Redesigning a nanobody against a helix-turn-helix protein, one mutation at a time

The target is a helix-turn-helix domain-containing protein from the Patescibacteria group, and the binder is a nanobody. Each chain is numbered sequentially from its first residue.

Target sequence: MPDKKNLNLDNLPDLLTVREVAEILRVSPLTIKRWGKRGKLPAIRINSRGDRRYKKEAVLWMLGIQPKDQI

Starting nanobody sequence: QVQLVEYGGGSVQAGGYLRLSCVASGSTSGIVWSGWYRQAPGKERELVASINSRGIINYADSVKGRFTISRDNAKNTVYLQMNSLKPEDTAVYYCAAIQYRGTISWYWGQGTQVTVSS

Backbone model:
């Protein structure tokens, strides 16, 4: 996720890494992990190591973007 | 195409208060999210408060209960009321907004200095 001004929602995967979410929301990865711990942005653990993924739709909800706005 | 201008920064003593304003101008339709970030010397930029088009508000834990974000849509203005200021609140505060018109566009203000002295 580069520092581009414009992001096309169709280019975003359905599950995002901590780094991708941090870039979208312009906060540190640590902030994203704190939000997960506090239930503000729940993480999905995808393996026994506890690697985190985040649903794109939850991130867009935080931004105020509704699913019907994707087109 | 959107310009953000911050007002209200300055110096105050600990325990004091300040109110920051962020006025948006230009083609402002489609702004779905507004936020205040801050960056102190030697520290990473952090999101302090945000408000989205659905009225959902978030605060950093360090300011919760002391800072209040609000919005006046008629004036295209977002406010940050900062009460019970502490020296650790000293930073440059940036207004930011996200406009969605099929793509996401970020806009930033130039920043305003807030200095809290004990």
């Amino acid at each position: 996720m580069p520092d581009k001004k414009n992001l096309n929602l169709d280019n975003l995967p359905d599950l995002l890494t901590v780094r991708e979410v941090a870039e979208i929301l312009r906060v540190s990865p640590l902030t994203i992990k704190r939000w997960g711990k506090r239930g503000k942005l729940p993480a999905i653990r995808i393996n026994s190591r506890g690697d985190r993924r985040y649903k794109k739709e939850a991130v867009l909800w935080m931004l105020g973007i509704q699913p019907k706005d994707q087109i | 195409q959107v310009q953000l201008v911050e007002y209200g920064g300055g110096s105050v003593q600990a325990g004091g208060y300040l109110r920051l304003s962020c006025v948006a101008s230009g083609s402002t339709s489609g702004i779905v999210w507004s936020g205040w970030y801050r960056q102190a010397p030697g520290k990473e930029r952090e999101l302090v408060a945000s408000i989205n088009s659905r009225g959902i508000i978030n605060y950093a834990d360090s300011v919760k209960g002391r800072f209040t974000i609000s919005r006046d849509n008629a004036k295209n203005t977002v406010y940050l009321q900062m009460n019970s200021l502490k020296p650790e609140d000293t930073a440059v505060y940036y207004c930011a907004a996200i406009q969605y018109r099929g793509t996401i566009s970020w806009y930033w203000g130039q920043g305003t200095q807030v200095t809290v002295s004990s």

The structures described here are models, and each verdict on binding is also computed, based on how a structure prediction model scored the interface; nothing has been measured in a lab.

Q: In CDR2, the binder's R54 packs on the target's W61, and N58 hydrogen-bonds to the target's K40. What happens with R to Y at position 54 and N to E at position 58?

A: Predicted affinity stays about the same, so the starting design remains the current lead. Y54 still packs on W61 and adds G64, while E58 forms a salt bridge with K40. Elsewhere, the binder's V32 now packs on I65. These contacts look favorable on paper, and they don't explain why the design gains nothing.

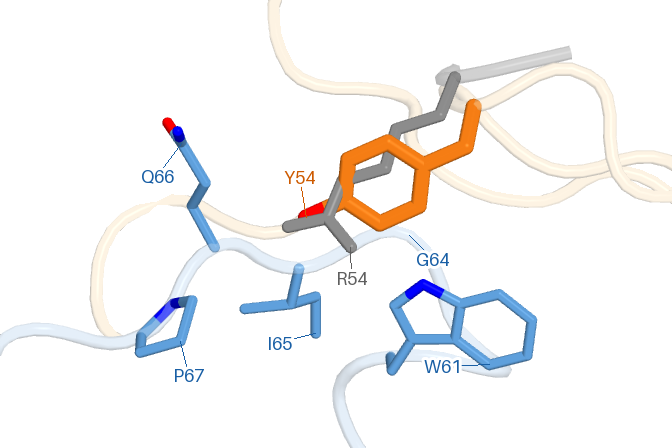
Close-up of R to Y at position 54 near the target's W61 and G64, with the old side chain gray, the new one orange and the target's residues blue. In every panel, a dashed line is a polar contact in that particular model; the description keeps to bonds found in a majority of the models.

Q: Y100 in CDR3 packs on the target's L9, I65 and D69, and its side chain hydrogen-bonds to the backbone of D69. How does Y to W at position 100 compare?

A: The predicted effect is neutral, and the current lead stays. W100 keeps its packing on L9 and I65 but loses both contacts with D69. Perhaps the larger aromatic surface makes up for the missing hydrogen bond.

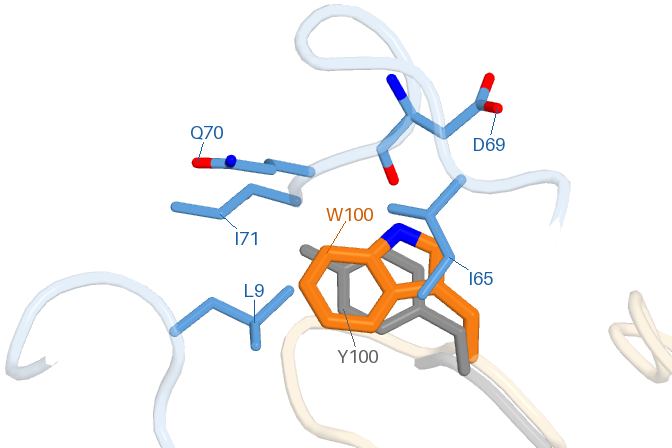
Close-up of Y to W at position 100, with the target's L9, I65 and D69.

Q: Now N to E at position 58 is tried alone. The asparagine hydrogen-bonds to the target's K40; what does a negative charge do there?

A: No real change in affinity is predicted, and the lead is kept. E58 packs on K40 and forms a salt bridge with it, as opposite charges should, while Y100 no longer packs on D69. A likely reading is that the polar asparagine already serves K40 well enough.

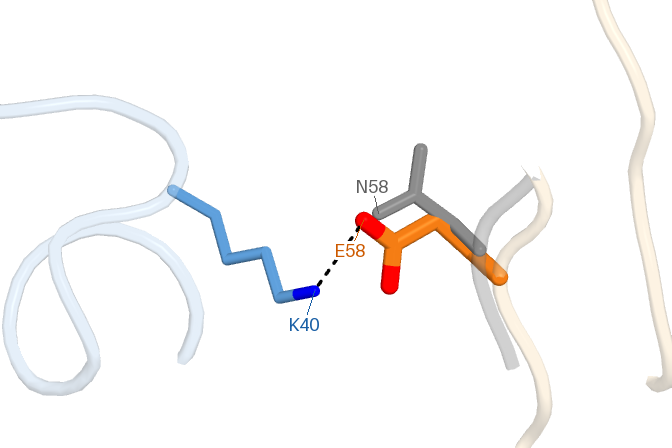
Close-up of N to E at position 58, facing the target's K40.

Q: N52 in CDR2 sits over the stretch from W61 to G64 of the target. Its side chain hydrogen-bonds to the backbone of W61 and M62, and it packs on L63 and G64. What does N to H at position 52 do?

A: This design is predicted to bind about as well as the current lead, which stays in place. H52 still packs on L63 and G64, but its hydrogen bonds are gone. So are S53's hydrogen bond to G64, L47's packing on V27 and I56's packing on W61; the one gain is V32 packing on I65. With so much lost, the contacts don't account for the level result.

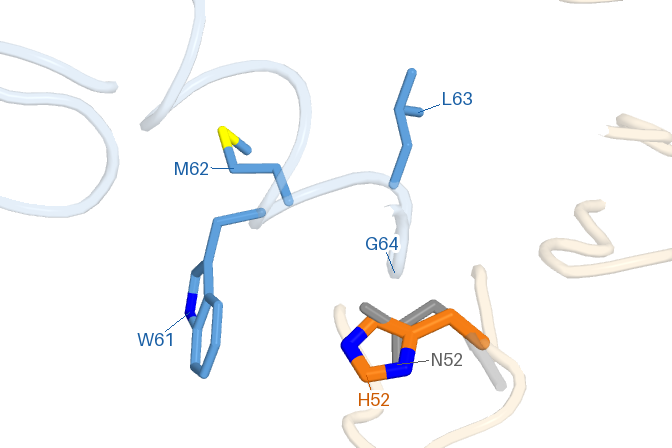
Close-up of N to H at position 52, with the target's W61, M62, L63 and G64.

Q: Two mutations come together next: S to N at position 53 and I to L at position 104. S53 hydrogen-bonds to the backbone of the target's G64. I104 pairs backbone to backbone with L7 and packs on L9 and I65. Does the pair matter?

A: Predicted affinity barely moves, and the lead is unchanged. N53 keeps the hydrogen bond and also packs on G64. L104 keeps the backbone pairing and now packs on L7 and L9. V32 gains I65, while N52 loses its hydrogen bond to W61. Both swaps preserve the general chemistry, polar for polar and greasy for greasy, which probably explains the small effect.

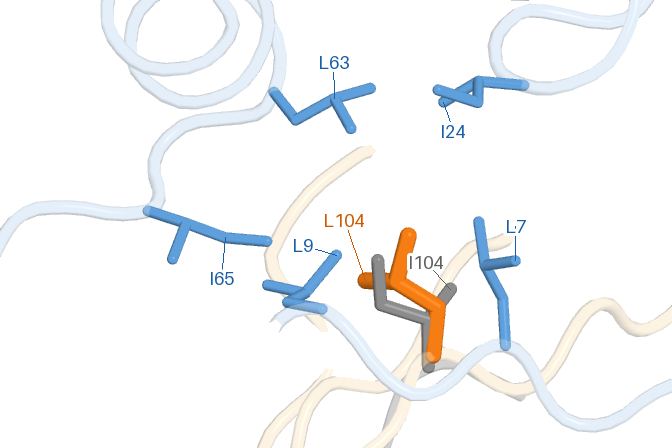
Close-up of I to L at position 104, among the target's L7, L9 and I65.

Q: In CDR1, V32 makes only light contact with the target's L63, G64 and I65, while its neighbor W33 packs on L63. What about V to T at position 32 with W to Y at position 33?

A: The pair is expected to enhance affinity, and this design becomes the current lead. T32 hydrogen-bonds to the backbone of L63 and packs on G64, and Y33 still packs on L63. The new hydrogen bond is a plausible source of the gain, but the two mutations arrive together, so the credit can't be divided.

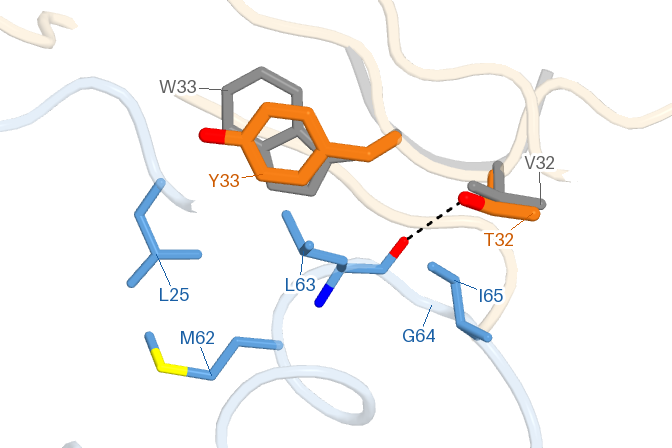
Close-up of V to T at position 32 and W to Y at position 33, around the target's L63, G64 and I65.

Q: S105 in CDR3 hydrogen-bonds to the target's N6. What if a large aromatic takes its place, S to Y at position 105?

A: The predicted effect is close to nil, so the lead carries on. Y105 packs on N6 instead of hydrogen-bonding to it, and nearby T103 shifts its packing from N8 to N6. One modest contact seems to have replaced another.

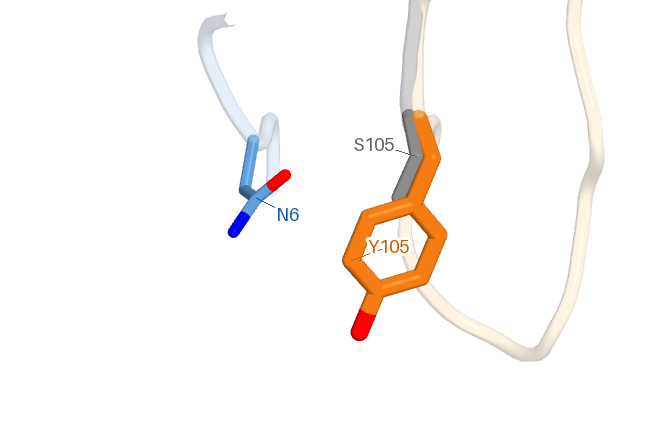
Close-up of S to Y at position 105, beside the target's N6.

Q: The same serine can be exchanged for a longer polar residue. How does S to Q at position 105 fare?

A: Again, predicted affinity holds level, and the lead stays. Q105 keeps the hydrogen bond to N6, so the interaction is much as it was.

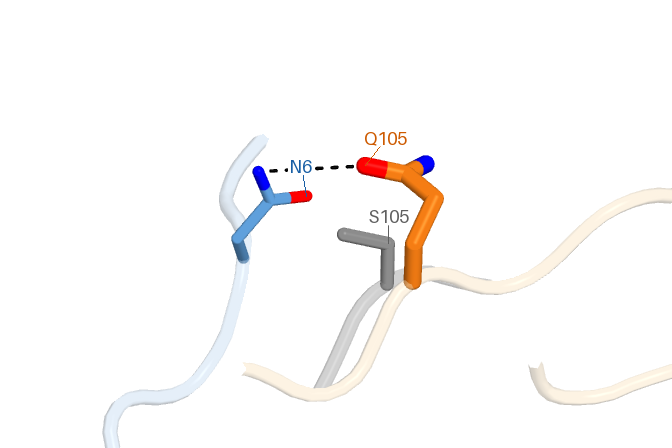
Close-up of S to Q at position 105, beside the target's N6.

Q: Next come two tyrosines: T to Y at position 32 and N to Y at position 52. T32 hydrogen-bonds to the backbone of L63 and packs on G64; N52 hydrogen-bonds to the backbone of W61 and M62 and packs on G64. Is there room for both?

A: Predicted affinity decreases sharply, and the current lead is retained. The model no longer places the binder with any confidence, so there are no new contacts to read. Both tyrosines are much bulkier than the residues they replace, which may be the trouble, though the design can't say which one matters more.

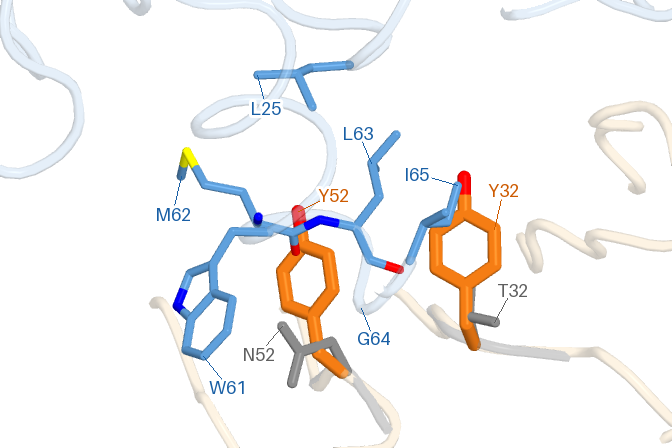
Close-up of T to Y at position 32 and N to Y at position 52, laid onto the earlier design's pose near the target's W61, L63 and G64.

Q: Three CDR3 mutations follow: I to V at position 104, W to S at position 106 and Y to F at position 107. I104 pairs with L7's backbone and packs on L7, L9 and I65. W106 hydrogen-bonds to the backbone of I24 and packs on L25 and R26. Y107 has no steady contact with the target. What is the combined effect?

A: The design is expected to reduce affinity, so it is not carried forward. V104 keeps the backbone pairing but packs only on L9. S106 hydrogen-bonds to R26 and to K5's backbone, without the tryptophan's packing, and F107 packs on K4. Lost hydrophobic surface is the likely cause, but the three shares can't be separated.

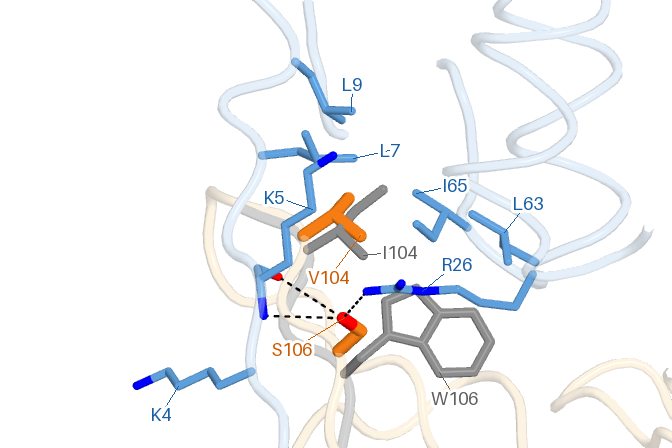
Close-up of I to V at position 104 and W to S at position 106, with the target's K5, L7, L9 and R26.

Q: Back at position 105, where serine hydrogen-bonds to the target's N6, what does a negative charge do in S to D?

A: Little, by the prediction: affinity is about even, and the lead remains. D105 has no steady contact with the target, and the binder's R45 now sits near R26, a pairing of like charges. The hydrogen bond to N6 is apparently worth little.

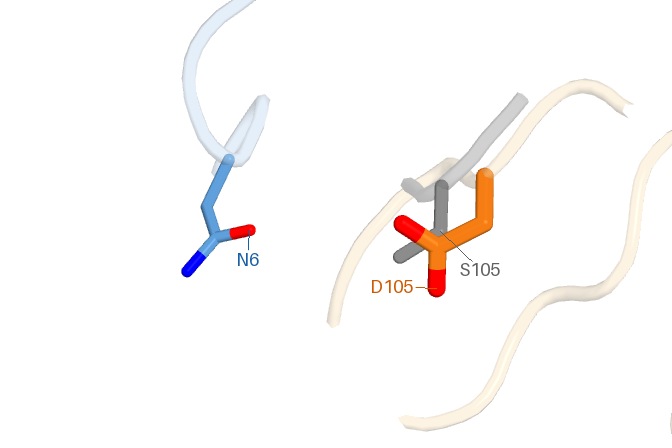
Close-up of S to D at position 105, beside the target's N6.

Q: T32 hydrogen-bonds to the backbone of the target's L63 and packs on G64. Would a greasy side chain of larger size, T to L at position 32, do as well?

A: The predicted effect is negative, and the threonine stays in the lead. L32 packs on G64 and I65, and N52 picks up L63, but the hydrogen bond to L63's backbone is lost. As this is a single mutation, the result points to position 32 itself, where polarity seems to count for more than added greasy contact.

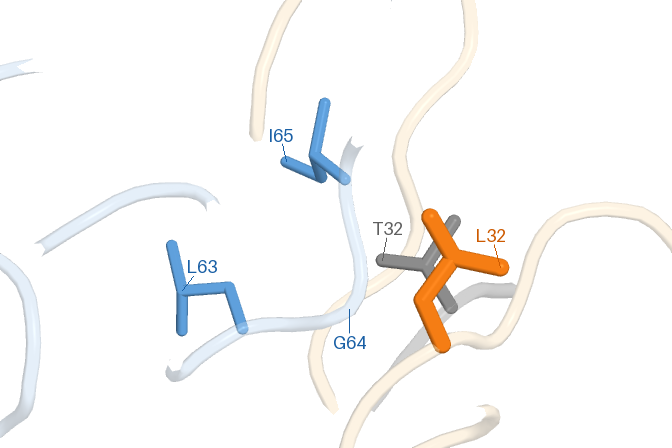
Close-up of T to L at position 32, with the target's L63, G64 and I65.

Q: In CDR2, N52 hydrogen-bonds to the backbone of W61 and M62 and packs on G64, while I56 packs on W61. What follows from N to M at position 52 and I to W at position 56?

A: Predicted affinity drops, and the lead is kept. The modelled pose is too uncertain to give contacts for either residue. Methionine lacks asparagine's polar amide, and tryptophan is far bulkier than isoleucine; either could contribute.

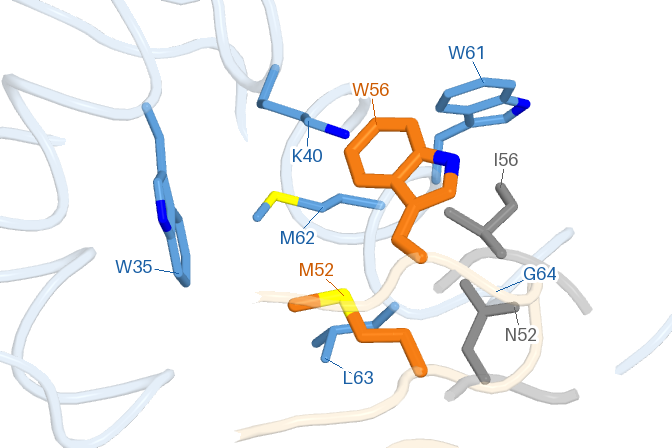
Close-up of N to M at position 52 and I to W at position 56, near the target's W61, M62 and G64.

Q: Another trio: R to Y at position 54, T to I at position 103 and I to M at position 104. R54 packs on W61, T103 on L7 and N8, and I104 on L7, L9 and I65 while pairing with L7's backbone. Where does this lead?

A: Predicted affinity increases, and this design is the new current lead. Y54 packs on W61 and G64, I103 on N6 and N8, and M104 keeps its earlier contacts and adds I24. More aromatic and hydrophobic surface against a greasy patch is a reasonable explanation, though no single mutation can claim the gain.

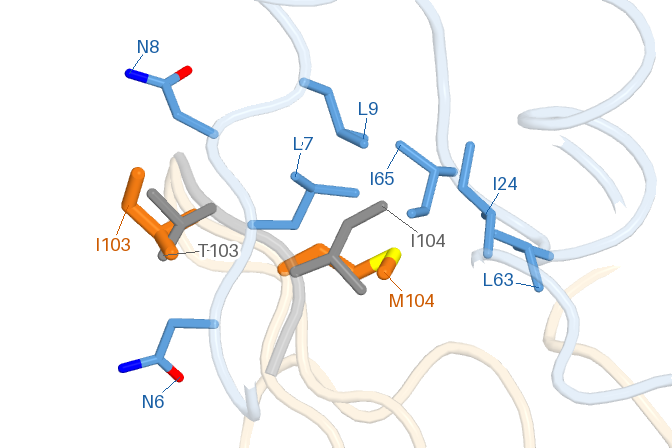
Close-up of T to I at position 103 and I to M at position 104, with the target's L7, L9, I24 and I65.

Q: N52 still hydrogen-bonds to the backbone of W61 and M62, and I103 packs on N6 and N8. What do N to D at position 52 and I to V at position 103 do together?

A: A large loss of affinity is predicted, so the lead stands. No reliable pose emerges for the pair. Isoleucine to valine is a mild trim, so the more likely culprit is the negative charge replacing a neutral amide, but that remains unproven.

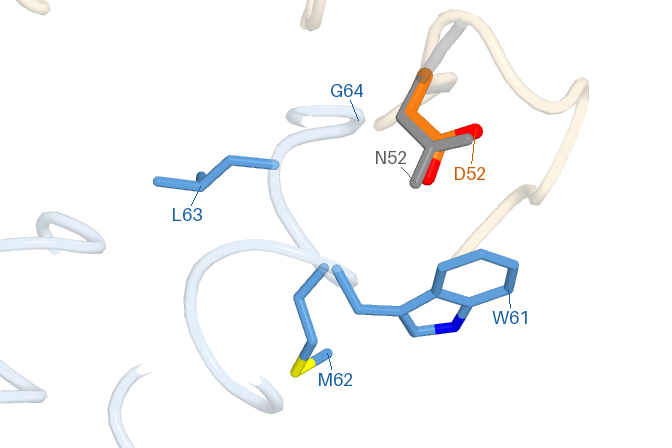
Close-up of N to D at position 52, with the target's W61, M62, L63 and G64.

Q: Y33 packs on L63, Y54 on W61 and G64, and M104 on L7, L9, I24 and I65. What if all three change, with Y to E at position 33, Y to L at position 54 and M to F at position 104?

A: The design is expected to reduce affinity severely, and the lead is untouched. Once more the model finds no dependable placement. A charged glutamate where tyrosine met greasy L63 is an obvious suspect, but the other two mutations can't be cleared.

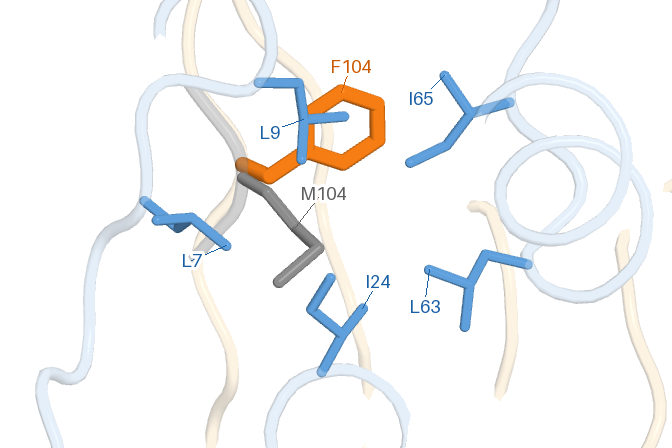
Close-up of M to F at position 104, laid onto the earlier design's pose among the target's L7, L9, I24 and I65.

Q: S to N at position 53 now gets a trial of its own. The serine hydrogen-bonds to the backbone of G64; does asparagine change the picture?

A: Hardly: the predicted effect is negligible, and the lead holds. N53 keeps that hydrogen bond and adds packing on G64, so one small polar residue stands in for another.

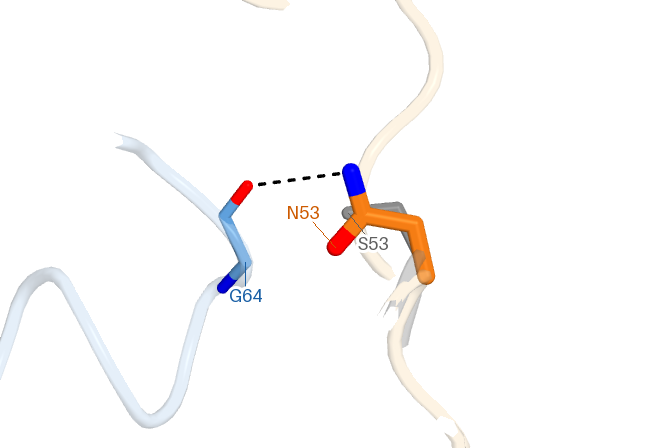
Close-up of S to N at position 53, beside the target's G64.

Q: Last, I98 in CDR3 packs on the target's L63. What does a slightly smaller side chain do, I to V at position 98?

A: It is expected to enhance affinity, and the design becomes the lead. V98 itself only grazes L63. Meanwhile M104 now packs on L63 rather than I24, and the binder's D61 adds a salt bridge with R34. Trimming the side chain may give M104 more room, but that is a guess.

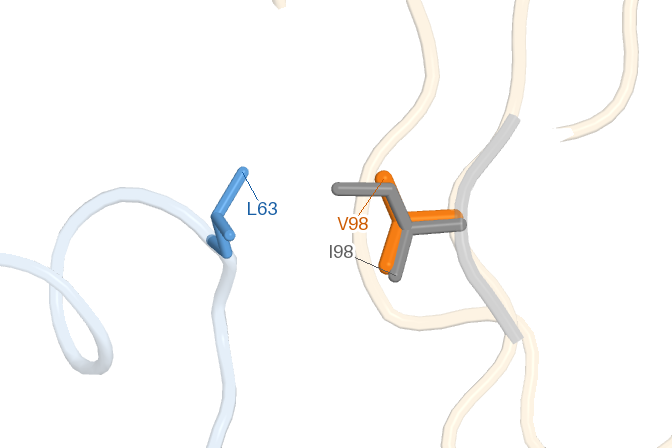
Close-up of I to V at position 98, beside the target's L63.

That last design is the overall best, with a predicted affinity far above the start, although the model is only moderately confident in its interface. It carries six mutations: V to T at 32, W to Y at 33, R to Y at 54, I to V at 98, T to I at 103 and I to M at 104.

Final nanobody sequence: QVQLVEYGGGSVQAGGYLRLSCVASGSTSGITYSGWYRQAPGKERELVASINSYGIINYADSVKGRFTISRDNAKNTVYLQMNSLKPEDTAVYYCAAVQYRGIMSWYWGQGTQVTVSS

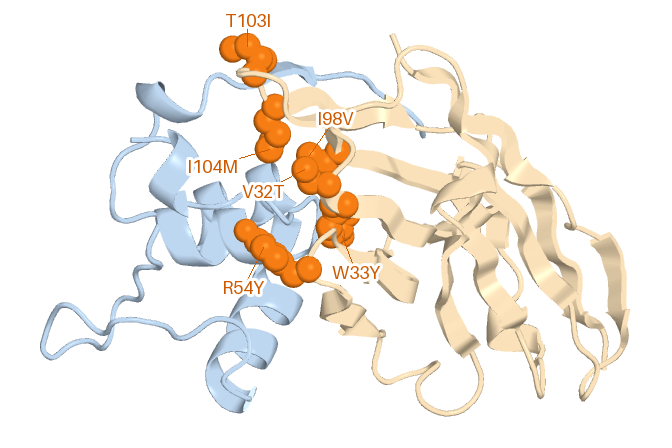
The whole final complex, with the target pale blue, the binder pale orange and the side chains that differ from the start shown as orange spheres.

What does this target want from a binder? The predictions favor a greasy CDR3 against L7, L9, L63 and I65, with a flexible hydrophobic residue such as methionine at position 104 and isoleucine at 103. They also favor keeping tryptophan at 106 over L25 and R26, though its loss was only tested alongside other changes. At position 32, a small polar threonine that reaches L63's backbone is preferred to leucine. Tyrosine suits 33 and 54, next to L63 and W61, but its benefit was never isolated at either position.

Asparagine at 52 looks like the safest choice: tyrosine, methionine and aspartate all appear in weaker designs, each with a partner mutation, while histidine alone was neutral in the starting design. Positions 53 and 105 are forgiving, and extra charge at 58 brings no predicted gain. The predictions advise against crowding CDR1 and CDR2 with bulk, and suggest caution about placing negative charge against the W61 to G64 stretch.